The starting design was a 69-residue minibinder that laid two helices against the carrier domain of the hybrid PKS-NRPS synthetase traA from Penicillium crustosum.

Target sequence: ADALEILKELSECFAAKLAMISRLADGQVGHDIPLVELGIDSLVAVEVRGWFLKELKTDIPVLKVLGGGTVATLCQQALEKL

Starting design: SLETIKFLIPIIIDFLKNAVKLMEKIREAKEAGDKESERYYRKKLRDHLEDLRDVIKTFEKEVEEFLNQ

Co-folded model of the target and the binder:
Amino acid sequence: ADALEILKELSECFAAKLAMISRLADGQVGHDIPLVELGIDSLVAVEVRGWFLKELKTDIPVLKVLGGGTVATLCQQALEKL
Amino acid sequence: SLETIKFLIPIIIDFLKNAVKLMEKIREAKEAGDKESERYYRKKLRDHLEDLRDVIKTFEKEVEEFLNQ
Repeated sequence: ADALEILKELSECFAAKLAMISRLADGQVGHDIPLVELGIDSLVAVEVRGWFLKELKTDIPVLKVLGGGTVATLCQQALEKL
Repeated sequence: SLETIKFLIPIIIDFLKNAVKLMEKIREAKEAGDKESERYYRKKLRDHLEDLRDVIKTFEKEVEEFLNQ
């Protein structure tokens, strides 16, 4: 599979997980919206870091999550670390 | 930079407020005898504090860099 397809699939998986963690409707997680603008906080950011560690063995620190990270940018960073 | 330090302040405050919230959840679970919830929230608090420690270390590093120019 090409890199764009892999990024698309990962982004969809992460967005679904984020919606579950944050109790958002599935359509509320746009891939280019900063997570902080969706109302996520430190509790969610810690869970997000844990998710990337568990699923991809990659460490995406909470400051990347809280510092303007979006579904797309966080997933791209995770893939670059593989 | 001083801008990075200012960015970290509200994040640190958020971490501290949520730590207290988790502590309250632990107390409530203990009072209810809900050992499964107590174990869950204790783990969440430990994970939360580990990440807070990383944020505090970043804050300290930024302050040191400011002092050294």

On the binder's first helix, F7, L8 and I11 covered a nonpolar patch formed by target L63, L66 and G67, and F15 rested against target S42, V46 and V62. Binder D14 and N18 hydrogen bonded to target S42, N18 also bonded to target D41, and N18 and L22 touched target L43. On the second helix, K44 formed a salt bridge with target E47, H48 met target S42 and L43, D51 and D54 paired with target R49, and V55 and T58 leaned on target L63.

All structures and outcomes here were computed rather than measured, with each effect resting on a prediction model's score for the interface.

## Candidate 1

F15Y/D51K was far inferior to the starting design by the score, and could not be placed reliably on the target. Lysine put a positive charge where binder D51 had paired with target R49, while tyrosine added a hydroxyl to a ring lying against target V46 and V62. Either could have been responsible.

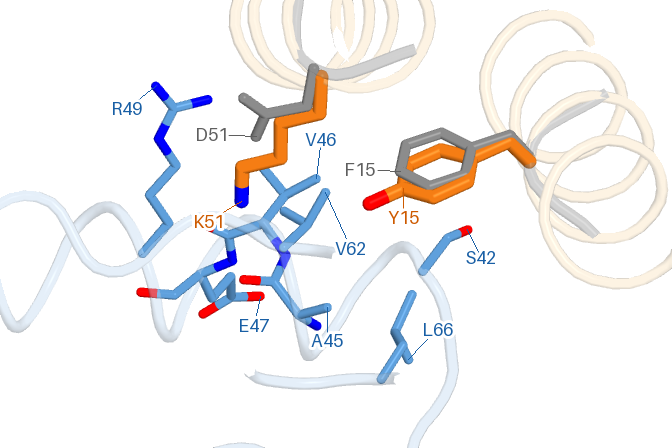
F15Y/D51K laid onto the earlier pose near target V46, R49 and V62, with old side chains gray, new ones orange and target residues blue. Throughout, dashed lines are the polar contacts of just the one model drawn; the text goes by what most predictions agree on, which may be fewer bonds.

## Candidate 2

With F7L/N18D/D54S, the modelled interaction became much weaker and the pose uncertain. Binder N18 had hydrogen bonded to target D41, which an aspartate would probably repel. The other replacements removed the ring over target G67 and an acidic partner of target R49, so the cause was not isolated.

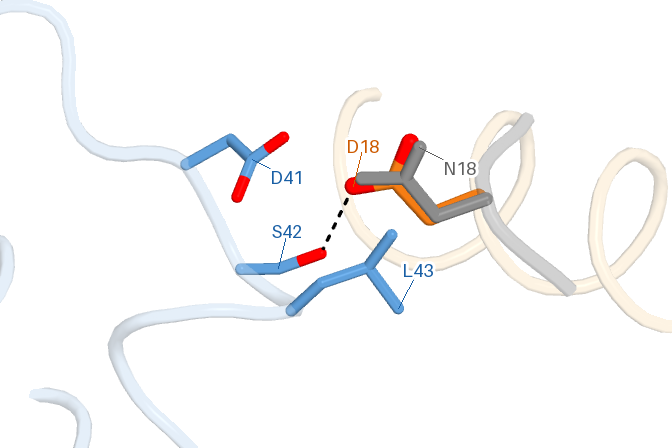
N18D beside target D41, S42 and L43.

## Candidate 3

F7Q/I11K made a much poorer predicted binder. Binder Q7 lost the contact with target G67. K11 still lay against target L63 and L66, but a charged side chain probably suited these leucines badly. Further along the helix, binder D14 lost a hydrogen bond to target S42.

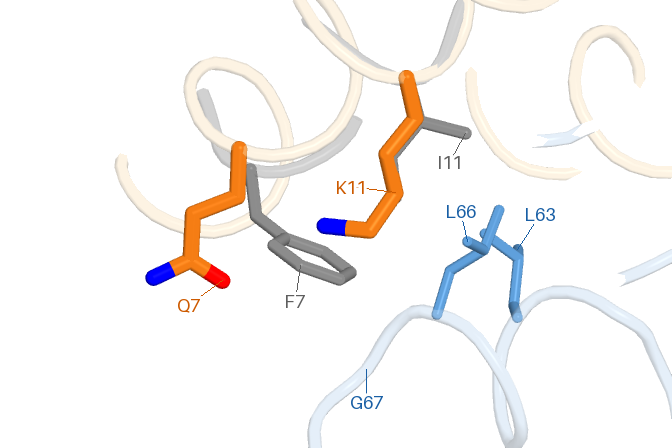
F7Q/I11K with target L63, L66 and G67.

## Candidate 4

The score put L8S/F15I/D54E far below the starting design, and no dependable pose emerged. Serine offered little to replace binder L8 against target L63, and a branched isoleucine may not have filled the space of the F15 ring. D54E kept the charge that had faced target R49.

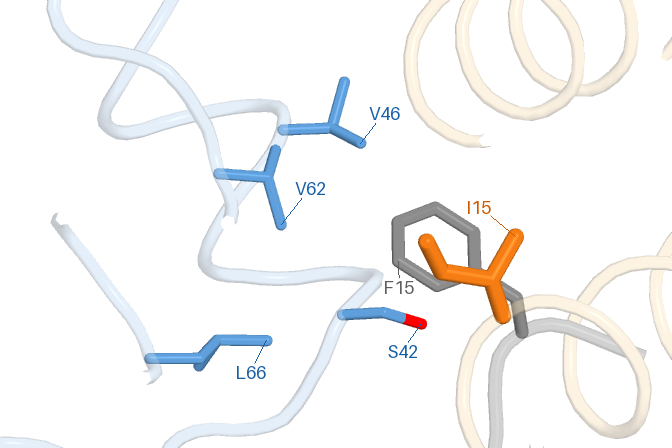
F15I among target S42, V46, V62 and L66.

## Candidate 5

K44E/H48N greatly weakened the modelled interaction and left the binder's placement unresolved. Reversing the charge of binder K44 plausibly turned attraction to target E47 into repulsion. The smaller asparagine may also have fallen short of target S42 and L43, which histidine had reached.

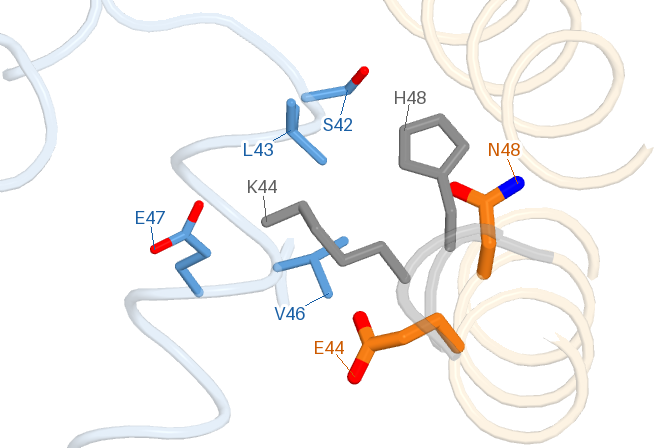
K44E/H48N near target S42, L43 and E47.

## Candidate 6

F7W/H48Q was a better predicted binder than the starting design. The larger ring of binder W7 kept the contact with target G67 and extended to L63, while binder Q48 retained a hydrogen bond to target S42 without histidine's packing. Wider coverage of the nonpolar patch was a plausible reason, though neither replacement was tested alone. Both were carried forward in the running best.

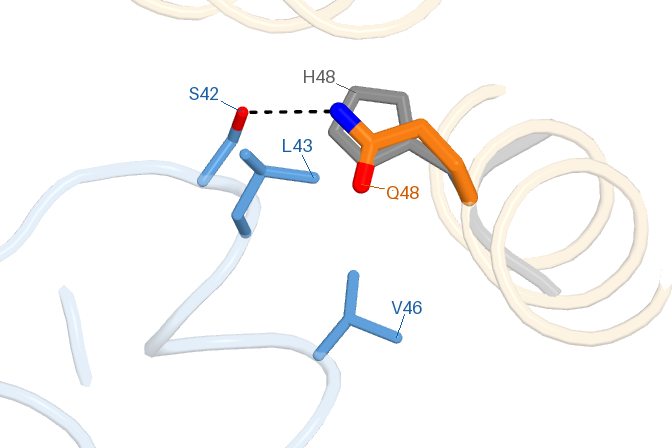
H48Q beside target S42, L43 and V46.

## Candidate 7

L8I/F15Y/Q48D proved far inferior to the running best by the score, with no trustworthy pose. Tyrosine again added a polar group near the target's valines, and aspartate may have been too short to keep binder Q48's bond to target S42. L8I also reshaped a side chain that had touched target L63.

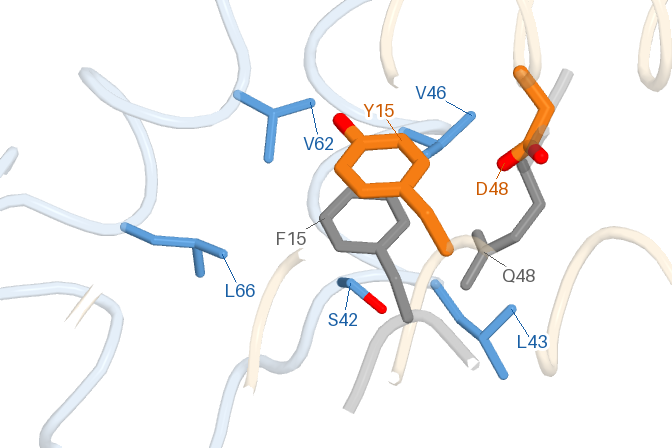
F15Y and Q48D near target S42, L43, V46 and V62.

## Candidate 8

The modelled interaction got weaker with D14Q/D51E. Binder Q14 removed a like-charge pairing with target D41 and kept the bond to the backbone of target S42, but lost the other hydrogen bond to that serine. Binder E51 still paired with target R49, whereas D54 no longer did. The longer side chains may have fitted these close polar contacts less well.

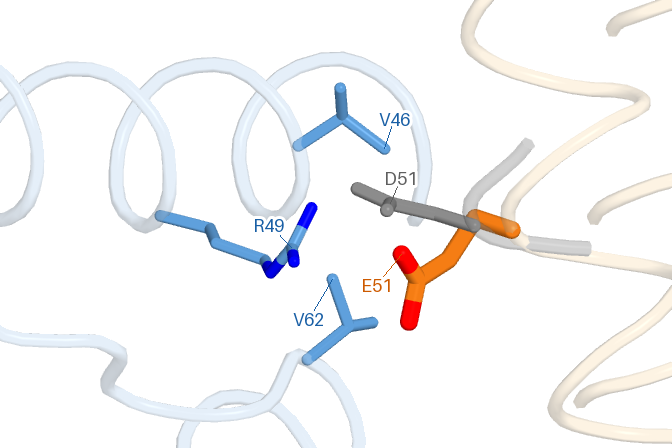
D51E with target V46, R49 and V62.

## Candidate 9

D14T/L22A/D47E yielded a far poorer predicted binder whose position was unclear. Binder D14 had hydrogen bonded to target S42 and L22 had covered target L43, so those replacements seemed likelier causes than the one at binder D47, which had only grazed target V46.

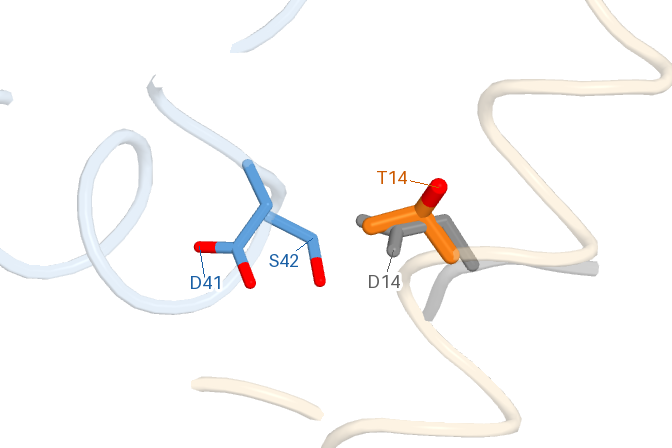
D14T laid onto the earlier pose beside target D41 and S42.

## Candidate 10

Y41W/K44R/D51S was superior by the score. Binder R44 kept the salt bridge to target E47 and also packed against it. Binder S51 exchanged the salt bridge to target R49 for a hydrogen bond and still touched target V62, while binder W41, like the tyrosine before it, made no lasting contact. Arginine's broader contact or serine's smaller size may have helped. All three replacements entered the running best.

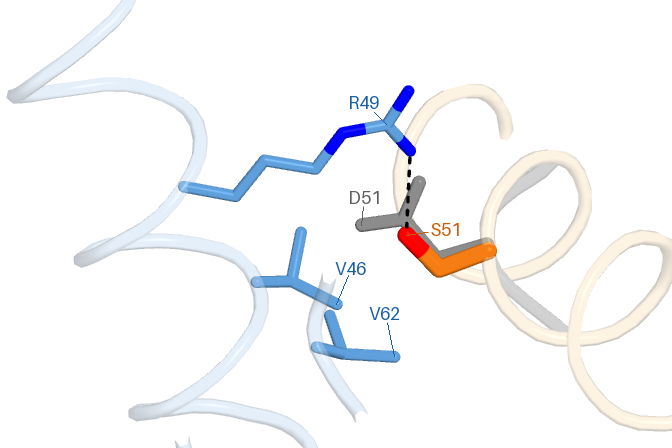
D51S near target V46, R49 and V62.

## Candidate 11

I26V/T58V left the score essentially unchanged and was not kept. Binder position 26 stayed out of steady contact, and V58 met target L63 as the similarly shaped threonine had. The bonds from binder S51 and D54 to target R49 disappeared, suggesting that they were not essential.

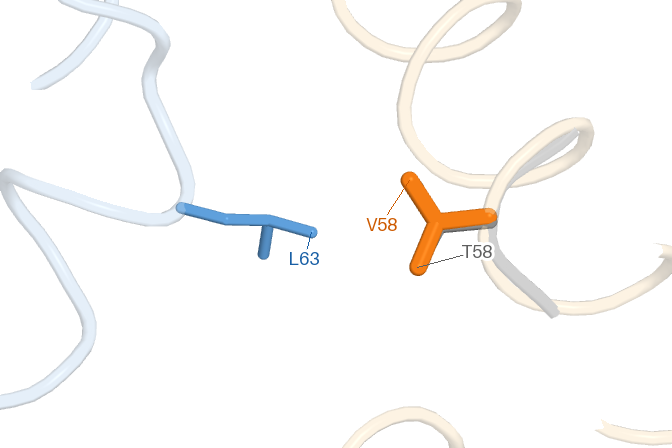
T58V beside target L63.

## Candidate 12

After F15L/N18L/R44N, the modelled interaction was much weaker and had no reliable geometry. Leucine could not reproduce binder N18's hydrogen bonds to target D41 and S42, nor asparagine the salt bridge to target E47. The aromatic ring of binder F15 was gone too, leaving several possible causes.

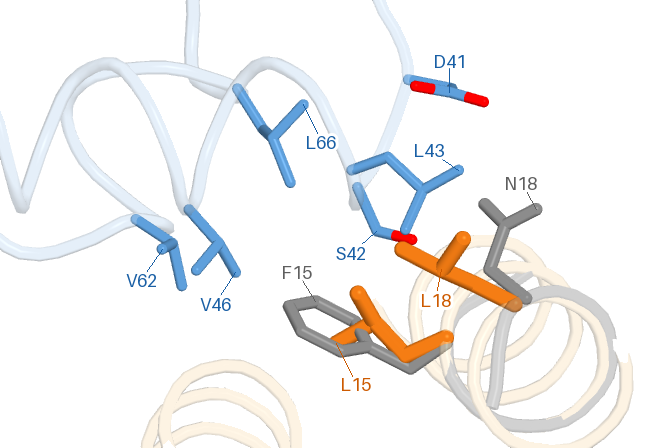
F15L and N18L laid onto the earlier pose near target D41, S42, V46 and V62.

## Candidate 13

E36R/K61R was about level with the running best by the score. Neither binder position engaged the target steadily before or after, which probably explained why even a charge reversal mattered so little. Neither replacement was retained.

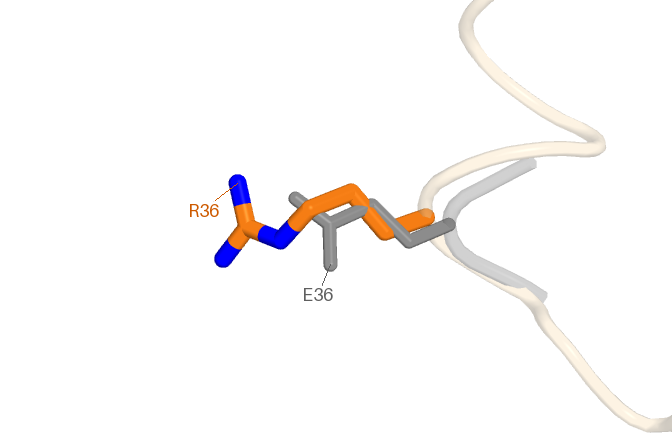
E36R, with no target residue near enough to draw.

## Candidate 14

E50A/S51A gave neither a better nor a poorer predicted binder and was set aside. Binder E50 had only brushed target R49. Binder A51 kept the contact with target V62 without serine's hydrogen bond to R49, so small size may have mattered more here than the hydroxyl.

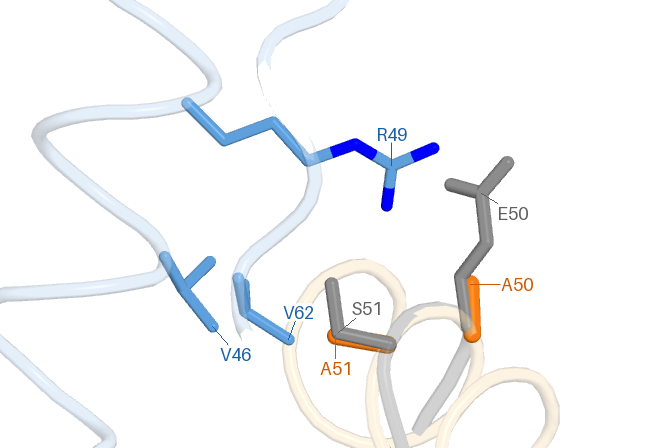
E50A/S51A near target V46, R49 and V62.

## Candidate 15

W7A/N18H weakened the modelled interaction. Alanine gave up tryptophan's contacts with target L63 and G67. Binder H18 still hydrogen bonded to target D41 but no longer to S42, and the bonds to target R49 also lapsed. Both reduced nonpolar coverage and the missing serine bond could have contributed.

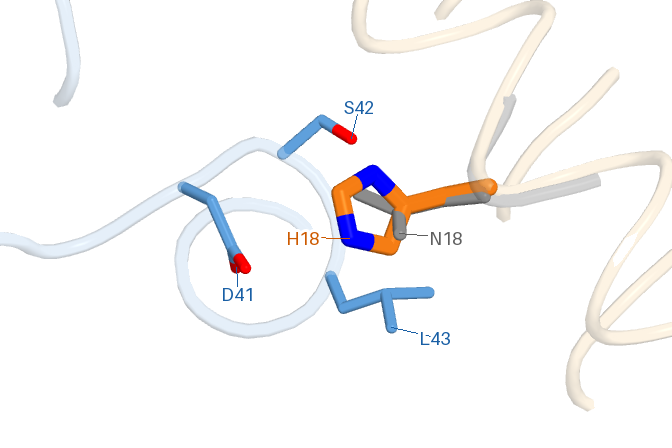
N18H with target D41, S42 and L43.

## Candidate 16

L8I/D54R/V55L came out far inferior by the score. Binder R54 found a salt bridge with target D59 but sat close to the positive target R49. Although binder L55 stayed on target L63, I8 and I11 did not. Charge repulsion and thinner packing around that leucine were both plausible causes.

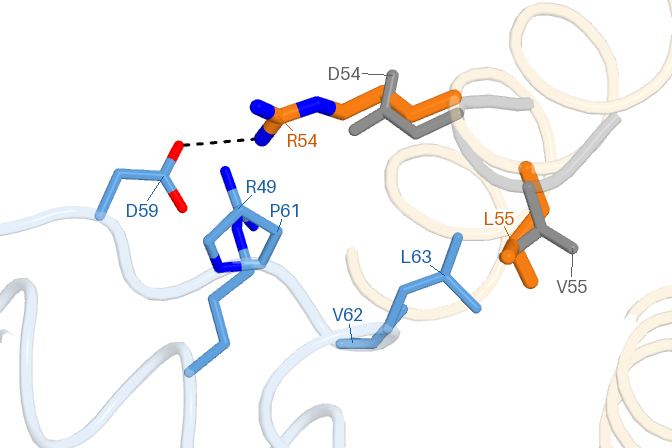
D54R and V55L near target R49, D59 and L63.

## Candidate 17

D14E/R44I produced a much poorer predicted binder. Binder I44 lost the salt bridge to target E47 and scarcely reached target L43. Binder E14 pressed against the like-charged target D41, to which binder N18 no longer bonded, and the bonds to target R49 were lost. New contacts from binder W7 and Q48 evidently did not compensate.

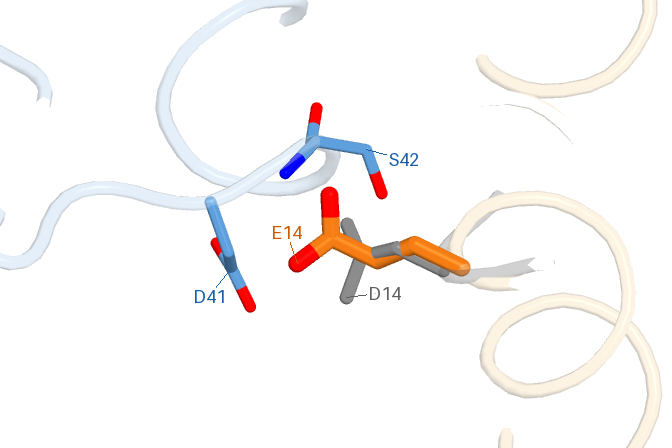
D14E beside target D41 and S42.

## Candidate 18

With F15H/L22K/T58V, the modelled interaction weakened sharply and no clear pose remained. T58V had been tolerated in candidate 11, which pointed toward the other replacements. Both put polar side chains where the binder had covered nonpolar target residues: V46 and V62 under F15, and L43 under L22.

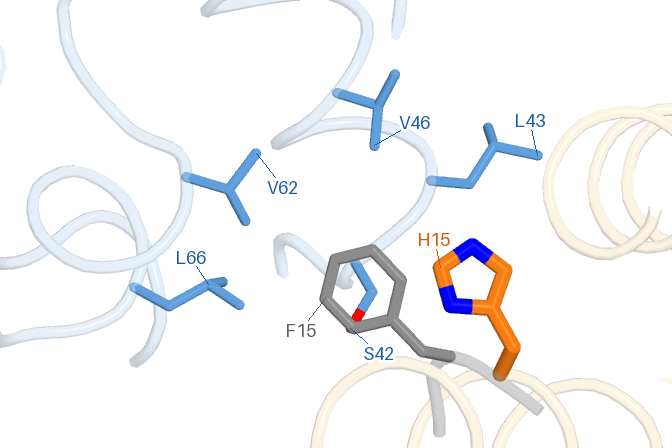
F15H among target S42, V46, V62 and L66.

## Candidate 19

W7L/K43R/Q48L was inferior by the score. Binder L7 did not hold tryptophan's contacts, and L48 traded the hydrogen bond to target S42 for packing against target S42 and L43. Binder position 43 remained out of steady contact. Binder F15 also left target V46 and the bonds to target R49 lapsed, suggesting a wider shift in fit.

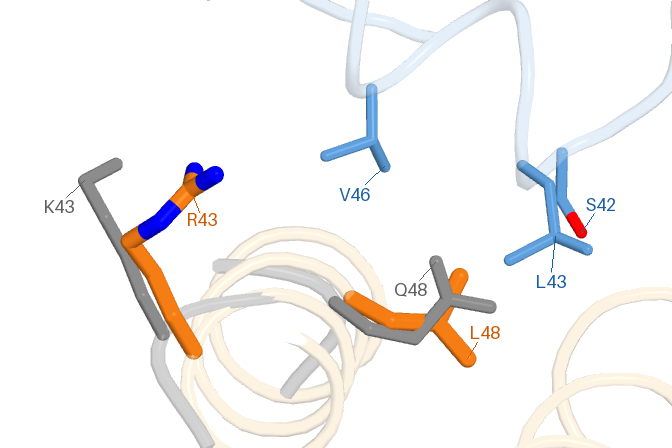
K43R and Q48L, shown with target S42, L43 and V46.

## The resulting design

The overall best was candidate 10, which carried F7W/Y41W/K44R/H48Q/D51S and had a confidently predicted interface. It was far superior to the starting design by the score.

Final sequence: SLETIKWLIPIIIDFLKNAVKLMEKIREAKEAGDKESERYWRKRLRDQLESLRDVIKTFEKEVEEFLNQ

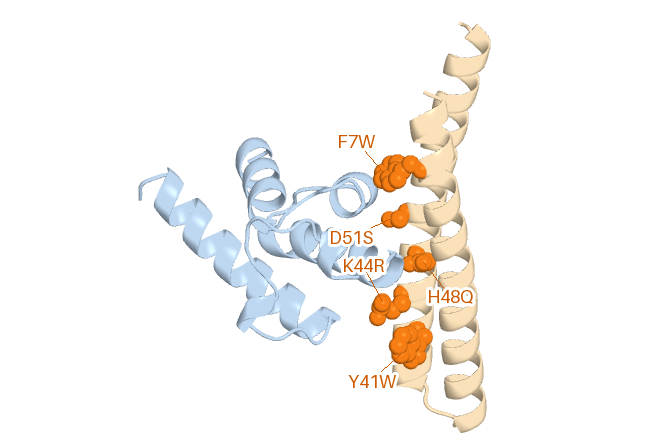
The final complex, with the target pale blue, the binder pale orange and side chains that differ from the start as orange spheres.

The predictions favored nonpolar cover for target L63, supplied by binder W7, L8, I11 and V55, with threonine or valine at 58. They also favored phenylalanine at binder position 15, against target V46 and V62, and leucine at 22, against target L43. Every candidate that replaced F15 lost a reliable pose, although each carried other replacements too, so these preferences remained inferences.

Around target D41 and S42, the preferred binder residues were the hydrogen bonding D14, N18 and Q48. Binder position 44 did best with a positive side chain facing target E47, and position 51 with a small one, serine or alanine, against target V62. Bonds to target R49 appeared dispensable, but positive residues at binder 51 or 54 occurred only in much poorer predicted binders. The predictions likewise argued against an acid at binder 18, 44 or 48, a charge at 11 or 22, and a smaller side chain at 7.